Q: The target is adenylate kinase from Candidatus Woesebacteria: MIIIILGPQGSGKGTQAKLLAEKYKLFHLEAGKILREVSEGNSRIKKMIDNGILISEDEMLGFVKNELKSNKINIAKIIFDGYPRTLKQYVVYKNWLKEEGQKEDYVIYLDLSEKESIRRLSARRVCDKCGQIYNLLTNPPKTNSCDECGGKLVQRDDDKPETIKKRLALFNHETKPLLAIFDKLGILIKINGEKPIEEIFNDIVRKLSSSK

The starting minibinder is: MSSSSSSSSSSERAEALLDAAAEIYGRVEKIIKERFKDDEEKQEELERLMEQMFLAMIEHMLQ

All structures and binding changes here are computational predictions, not experimental observations.

Round one swaps the binder's aspartate 19 to tyrosine and glutamate 51 to tyrosine. Asp19 forms a salt bridge with the target's Lys94, and Glu51 rests on its Leu87. What happens?

A: The pair is disfavored by the calculation, and no reliable binding pose emerges. Losing the salt bridge may matter, but the swaps cannot be judged separately.

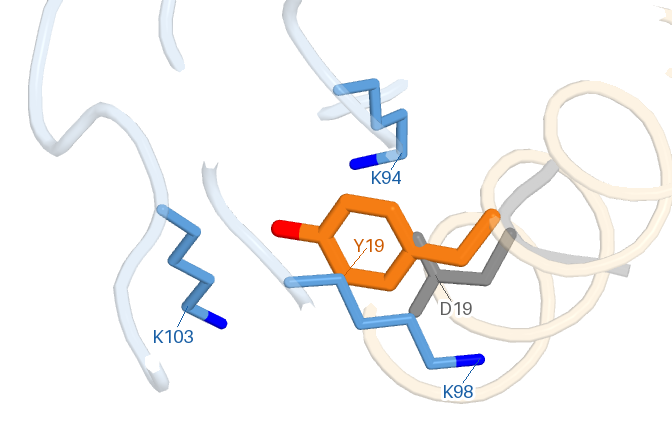
Aspartate 19 to tyrosine, overlaid on the earlier pose near Lys94, Lys98 and Lys103, with the old side chain gray, the new one orange and target residues blue. Dashes in these pictures mark polar contacts in a single prediction; some don't hold up in repeat predictions, and the text doesn't count them.

Q: What about lysine 33 to arginine with phenylalanine 36 to tyrosine? Lys33 pairs with the target's Glu57 and Asp58; Phe36 has no lasting contact.

A: The calculation is indifferent. Arg33 keeps the positive charge and both salt bridges, and Tyr36 stays unengaged.

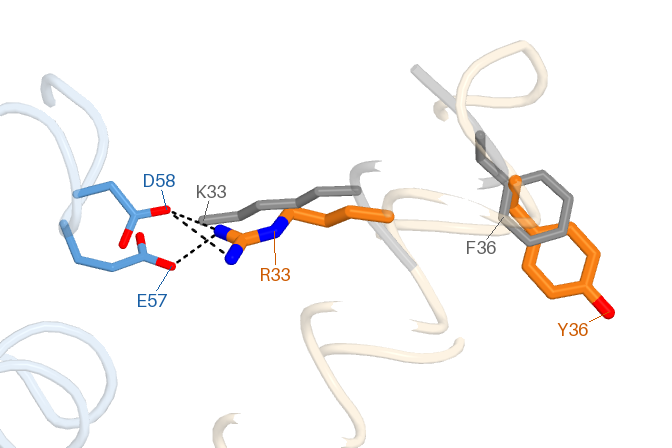
Lysine 33 to arginine and phenylalanine 36 to tyrosine, with the target's Glu57 and Asp58.

Q: And serine 11 to alanine with glutamate 23 to lysine? They graze the target's Leu185 and Asn95, respectively.

A: Again there is little change. Ala11 settles against Leu185, while Lys23 remains peripheral. The starting design is still the parent sequence.

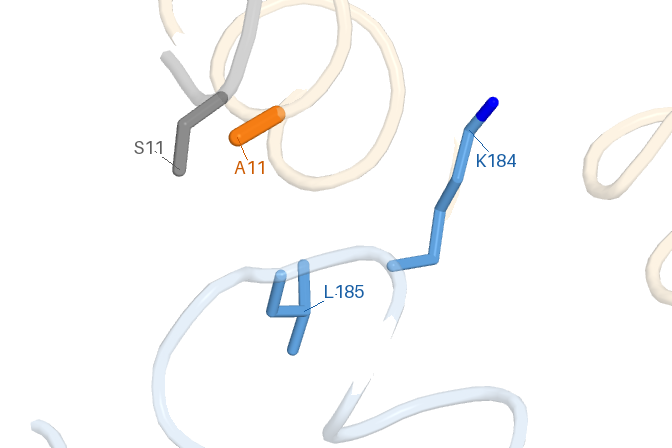
Serine 11 to alanine, by the target's Lys184 and Leu185.

Q: Gly26, in the binder's first helix, only brushes the target's Val91. How does glycine 26 to isoleucine fare?

A: The calculation favors it, and it enters the parent sequence. Ile26 lies against the target's Val91, Val92 and Asn95. It probably fills space that glycine leaves empty, burying nonpolar surface and steadying the helix.

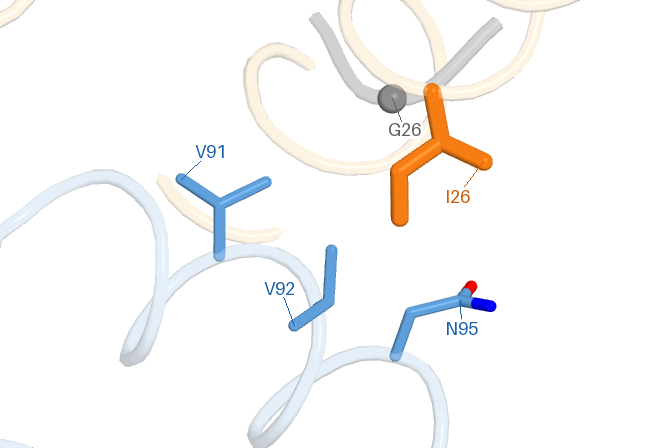
Glycine 26 to isoleucine, by the target's Val91, Val92 and Asn95.

Q: Next come glutamate 29 to leucine and isoleucine 58 to phenylalanine. Glu29 sits near the target's like-charged Glu57, and Ile58, in the second helix, touches its Ile181.

A: Together they are favored, and both are kept. Leu29 leans on the target's Lys88, and Phe58 spans Ile181 and Lys184. Relieved repulsion and broader nonpolar contact are both plausible reasons.

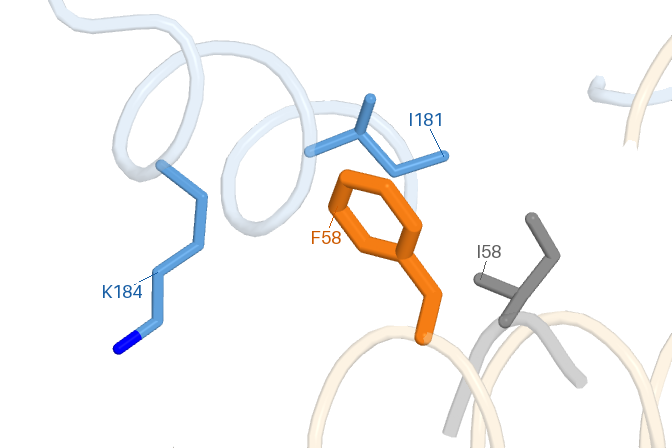
Isoleucine 58 to phenylalanine, by the target's Ile181 and Lys184.

Q: Ala14 nestles against the target's Lys184 and Leu185. What does alanine 14 to valine do?

A: It is strongly disfavored. Val14 keeps both neighbors, but the binder's Tyr25, Ile26 and Leu29 each lose a contact. A branched side chain in this snug spot may shift the whole helix.

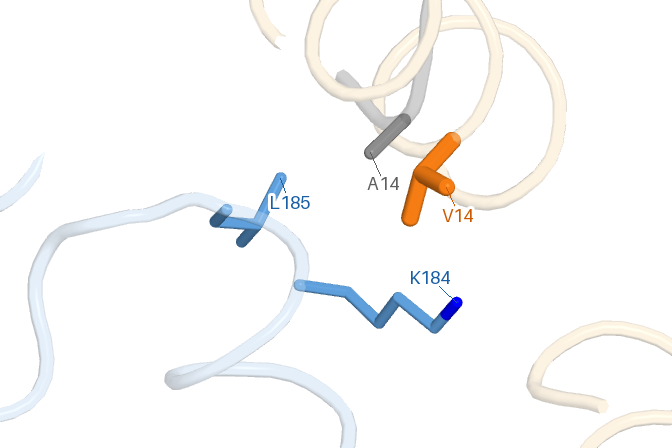
Alanine 14 to valine, by the target's Lys184 and Leu185.

Q: And phenylalanine 54 to lysine, where the ring rests on the target's Leu87?

A: The calculation heavily disfavors it and finds no dependable pose. A charge is probably costly against this hydrophobic patch.

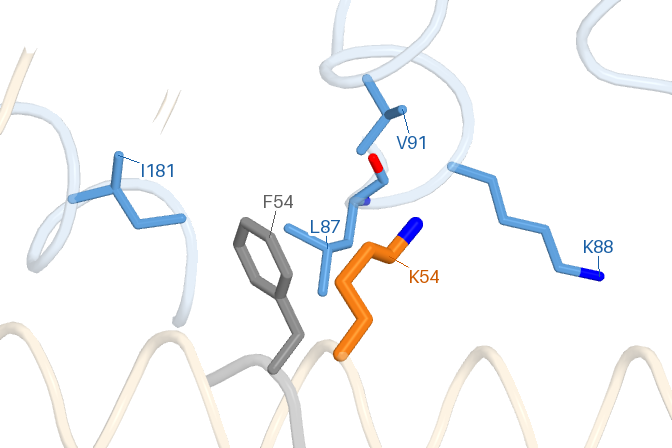
Phenylalanine 54 to lysine, by the target's Leu87, Lys88, Val91 and Ile181.

Q: Take serine 11 to isoleucine, alanine 14 to arginine and leucine 29 to phenylalanine. The old residues touch the target's Leu185, its Lys184 and Leu185, and its Lys88, respectively.

A: The trio is disfavored by a wide margin. Ile11 loses steady contact, Arg14 trades its packing for a hydrogen bond to the Lys184 backbone, and Phe29 stays on Lys88. Disturbing position 14 is a plausible cause, though not an isolated one.

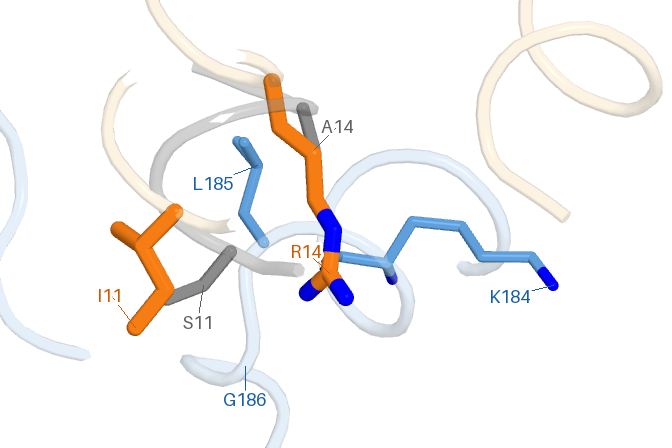
Alanine 14 to arginine and serine 11 to isoleucine, by the target's Lys184, Leu185 and Gly186.

Q: What of alanine 14 to valine with lysine 33 to phenylalanine? Ala14 touches the target's Lys184 and Leu185, and Lys33 pairs with its Glu57.

A: This is sharply disfavored, with no trustworthy pose. Val14 is already costly alone, so the effect of removing Lys33's charge is unclear.

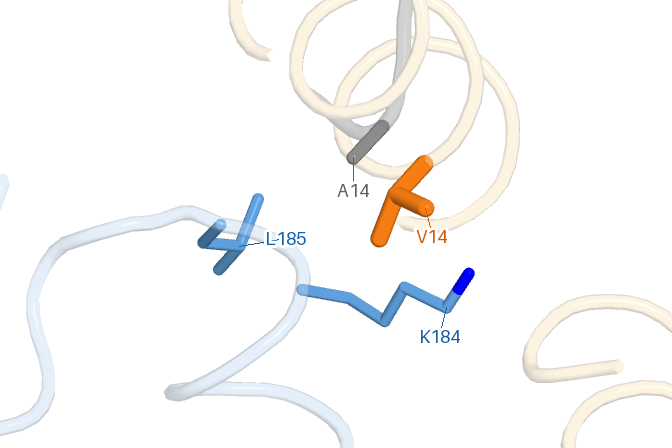
Alanine 14 to valine, with the target's Lys184 and Leu185.

Q: How about phenylalanine 54 to tyrosine, adding a hydroxyl to the ring on the target's Leu87?

A: The calculation strongly disfavors it. Tyr54 touches both Leu87 and Val91, but the binder's Glu15 loses its salt bridge to the target's Lys94, and Tyr25 leaves Lys88. As with lysine, a polar group seems to suit this patch poorly.

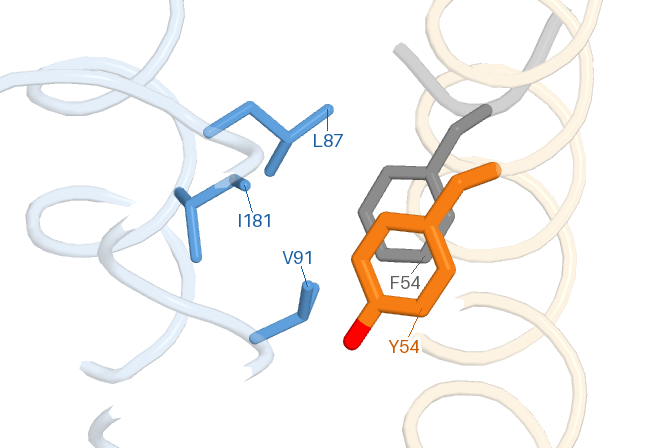
Phenylalanine 54 to tyrosine, by the target's Leu87, Val91 and Ile181.

Q: And lysine 33 to arginine alone, at the salt bridge with the target's Glu57?

A: It is neither favored nor disfavored, so the parent sequence stands. Arg33 keeps the bridge but also approaches the target's positive Lys88, perhaps offsetting any benefit.

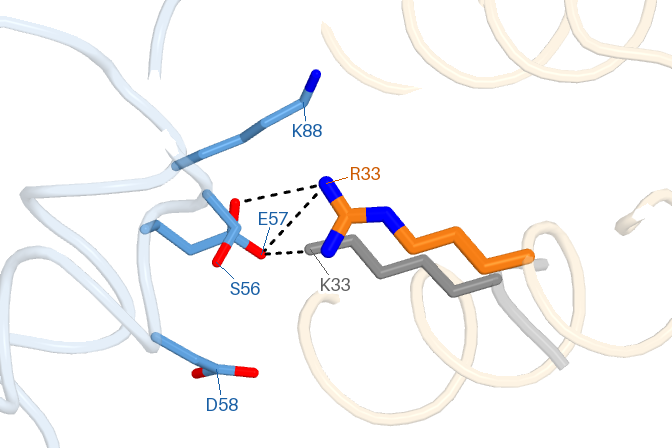
Lysine 33 to arginine, by the target's Ser56, Glu57, Asp58 and Lys88.

Q: What does alanine 14 to tyrosine do beside the target's Lys184 and Leu185?

A: It is disfavored, though less than valine. Tyr14 additionally reaches Ile181, while the binder's Tyr25 and Leu29 lose contacts. Size alone cannot explain that order, but both replacements appear to unsettle the helix farther along.

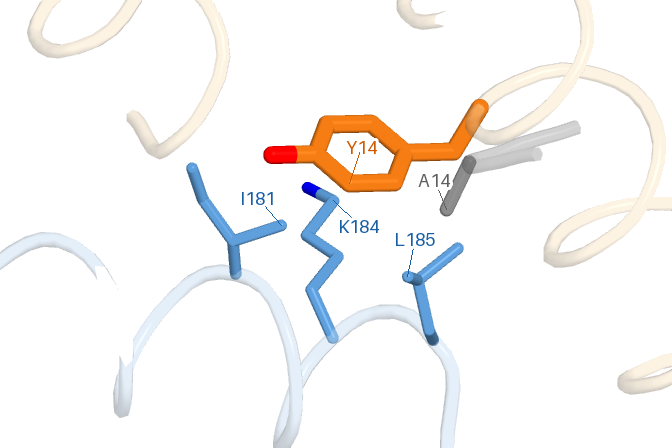
Alanine 14 to tyrosine, by the target's Ile181, Lys184 and Leu185.

Q: Now glutamate 15 to arginine with phenylalanine 54 to alanine? Glu15 pairs with the target's Lys94 and touches Leu185; Phe54 covers its Leu87.

A: The calculation disfavors the combination. Arg15 lands near the target's positive Lys94 and Lys103, and Ala54 hardly reaches Leu87. Repulsion and lost packing could each contribute.

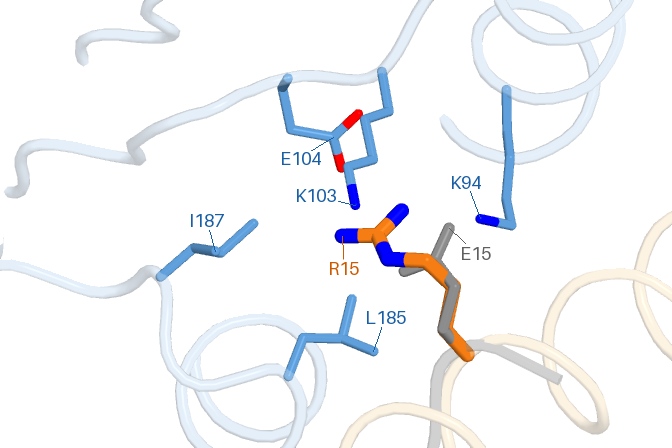
Glutamate 15 to arginine, by the target's Lys94, Lys103, Glu104, Leu185 and Ile187.

Q: Consider serine 10 to isoleucine, alanine 22 to valine and lysine 33 to arginine. Ser10 skims the target's Lys184, Ala22 touches its Val91, and Lys33 pairs with its Glu57.

A: This set is favored, and all three join the parent sequence. Val22 contacts Val91, Lys94 and Asn95, Ile10 remains marginal, and Arg33 keeps the bridge. Since Arg33 alone changes little, fuller packing by Val22 is the likeliest explanation, though it is not tested separately.

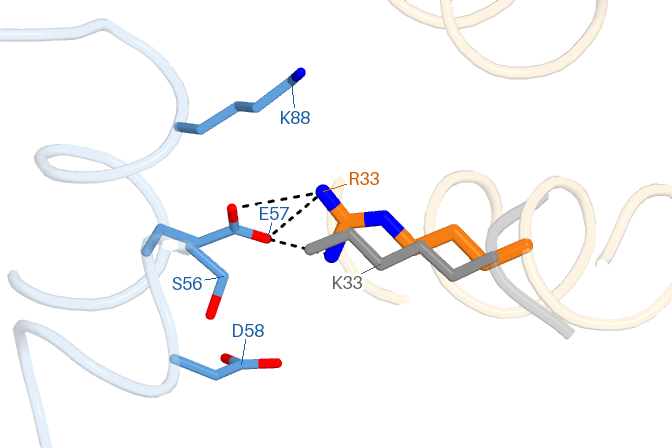
Lysine 33 to arginine, with the target's Ser56, Glu57, Asp58 and Lys88.

Q: What about serine 11 to alanine with glutamate 51 to arginine? Ser11 brushes the target's Lys184, Leu185 and Gly186; Glu51 lies on its Leu87, near the negative Glu174.

A: Favored by the calculation, both are carried forward. Ala11 sits on Leu185, while Arg51 keeps Leu87, adds the target's His173 and hydrogen-bonds to that residue's backbone. Reversing the charge near Glu174 may help, although the credit could be shared.

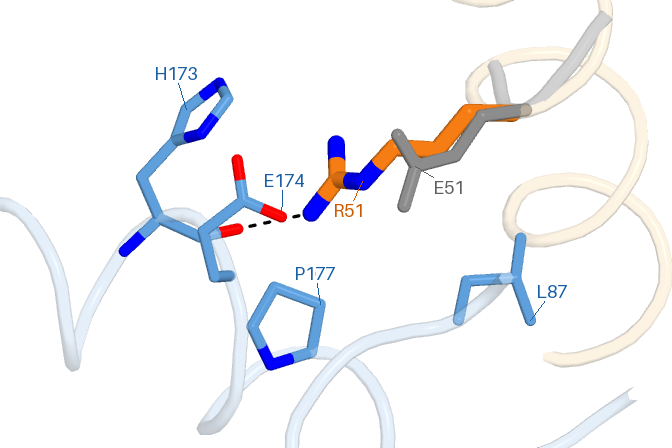
Glutamate 51 to arginine, by the target's Leu87, His173, Glu174 and Pro177.

Q: And leucine 18 to glutamine with phenylalanine 54 to isoleucine? Leu18 contacts the target's Tyr90, Lys94, Ile181 and Leu185; Phe54 contacts its Leu87, Val91 and Ile181.

A: They are heavily disfavored, and no convincing pose appears. Making one central residue polar while shrinking another probably undermines the hydrophobic core of the interface.

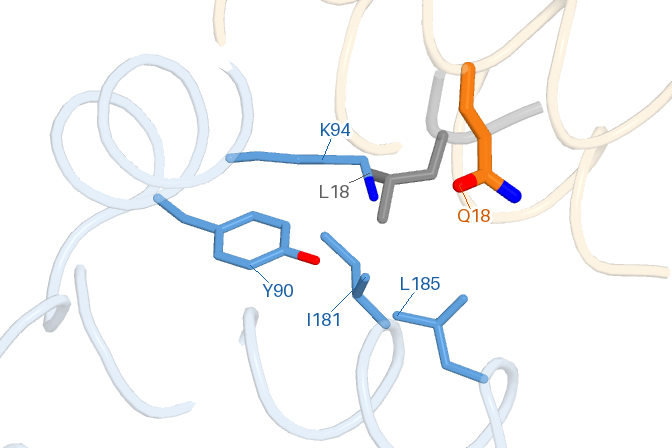
Leucine 18 to glutamine, by the target's Tyr90, Lys94, Ile181 and Leu185.

Q: How do leucine 29 to tyrosine, arginine 51 to valine and phenylalanine 58 to leucine fare? Leu29 now just grazes the target's Glu57, Arg51 holds its Leu87 and His173, and Phe58 covers its Ile181 and Lys184.

A: The calculation strongly disfavors them. Tyr29 hydrogen-bonds to Glu57 and Asp58, but the binder's Arg33 loses its salt bridge. Val51 gives up Leu87 and His173 for Lys88, and Leu58 retains only Ile181. These losses together seem to outweigh the new bonds.

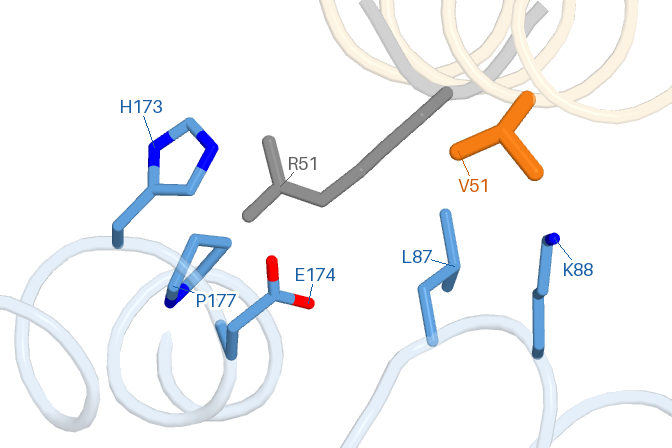
Arginine 51 to valine, by the target's Leu87, Lys88, His173, Glu174 and Pro177.

Q: Which design is best overall?

A: It is the parent sequence from round fifteen, strongly favored over the start and with a confidently predicted interface. It carries Ile10, Ala11, Val22, Ile26, Leu29, Arg33, Arg51 and Phe58: MSSSSSSSSIAERAEALLDAAVEIYIRVLKIIRERFKDDEEKQEELERLMRQMFLAMFEHMLQ

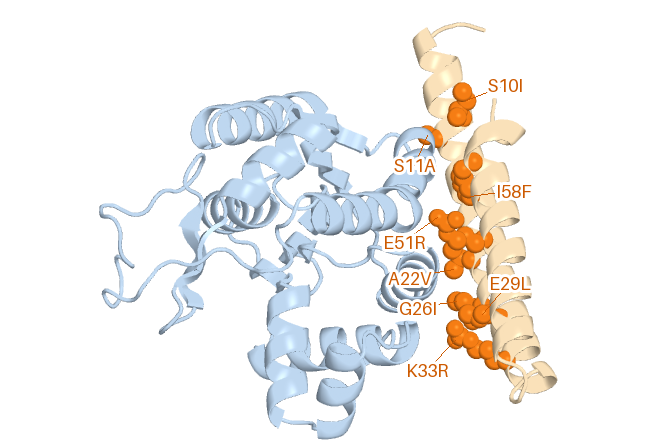
The final complex, with the target pale blue, the binder pale orange and side chains that differ from the start as orange spheres.

Q: What does this target want from a binder?

A: The predictions favor a nonpolar face over the target's Leu87, Tyr90, Val91, Ile181 and Leu185. The binder supplies it through Leu18, Tyr25, Phe54, Leu55 and Phe58, with branched hydrophobic residues at 22 and 26 filling in around Val91 and Asn95. Isoleucine at 26 is the only gain traced to a single swap.

At the edges, the favored designs have arginine at binder position 51, near the target's His173 and Glu174, and either lysine or arginine at 33, facing its Glu57. Position 14 does best as alanine and 54 as phenylalanine. The predictions argue against enlarging 14 or putting polar groups at 54. Less certainly, because these swaps come in combinations, they also argue against a polar residue at 18, a positive charge at 15 and a negative one at 29.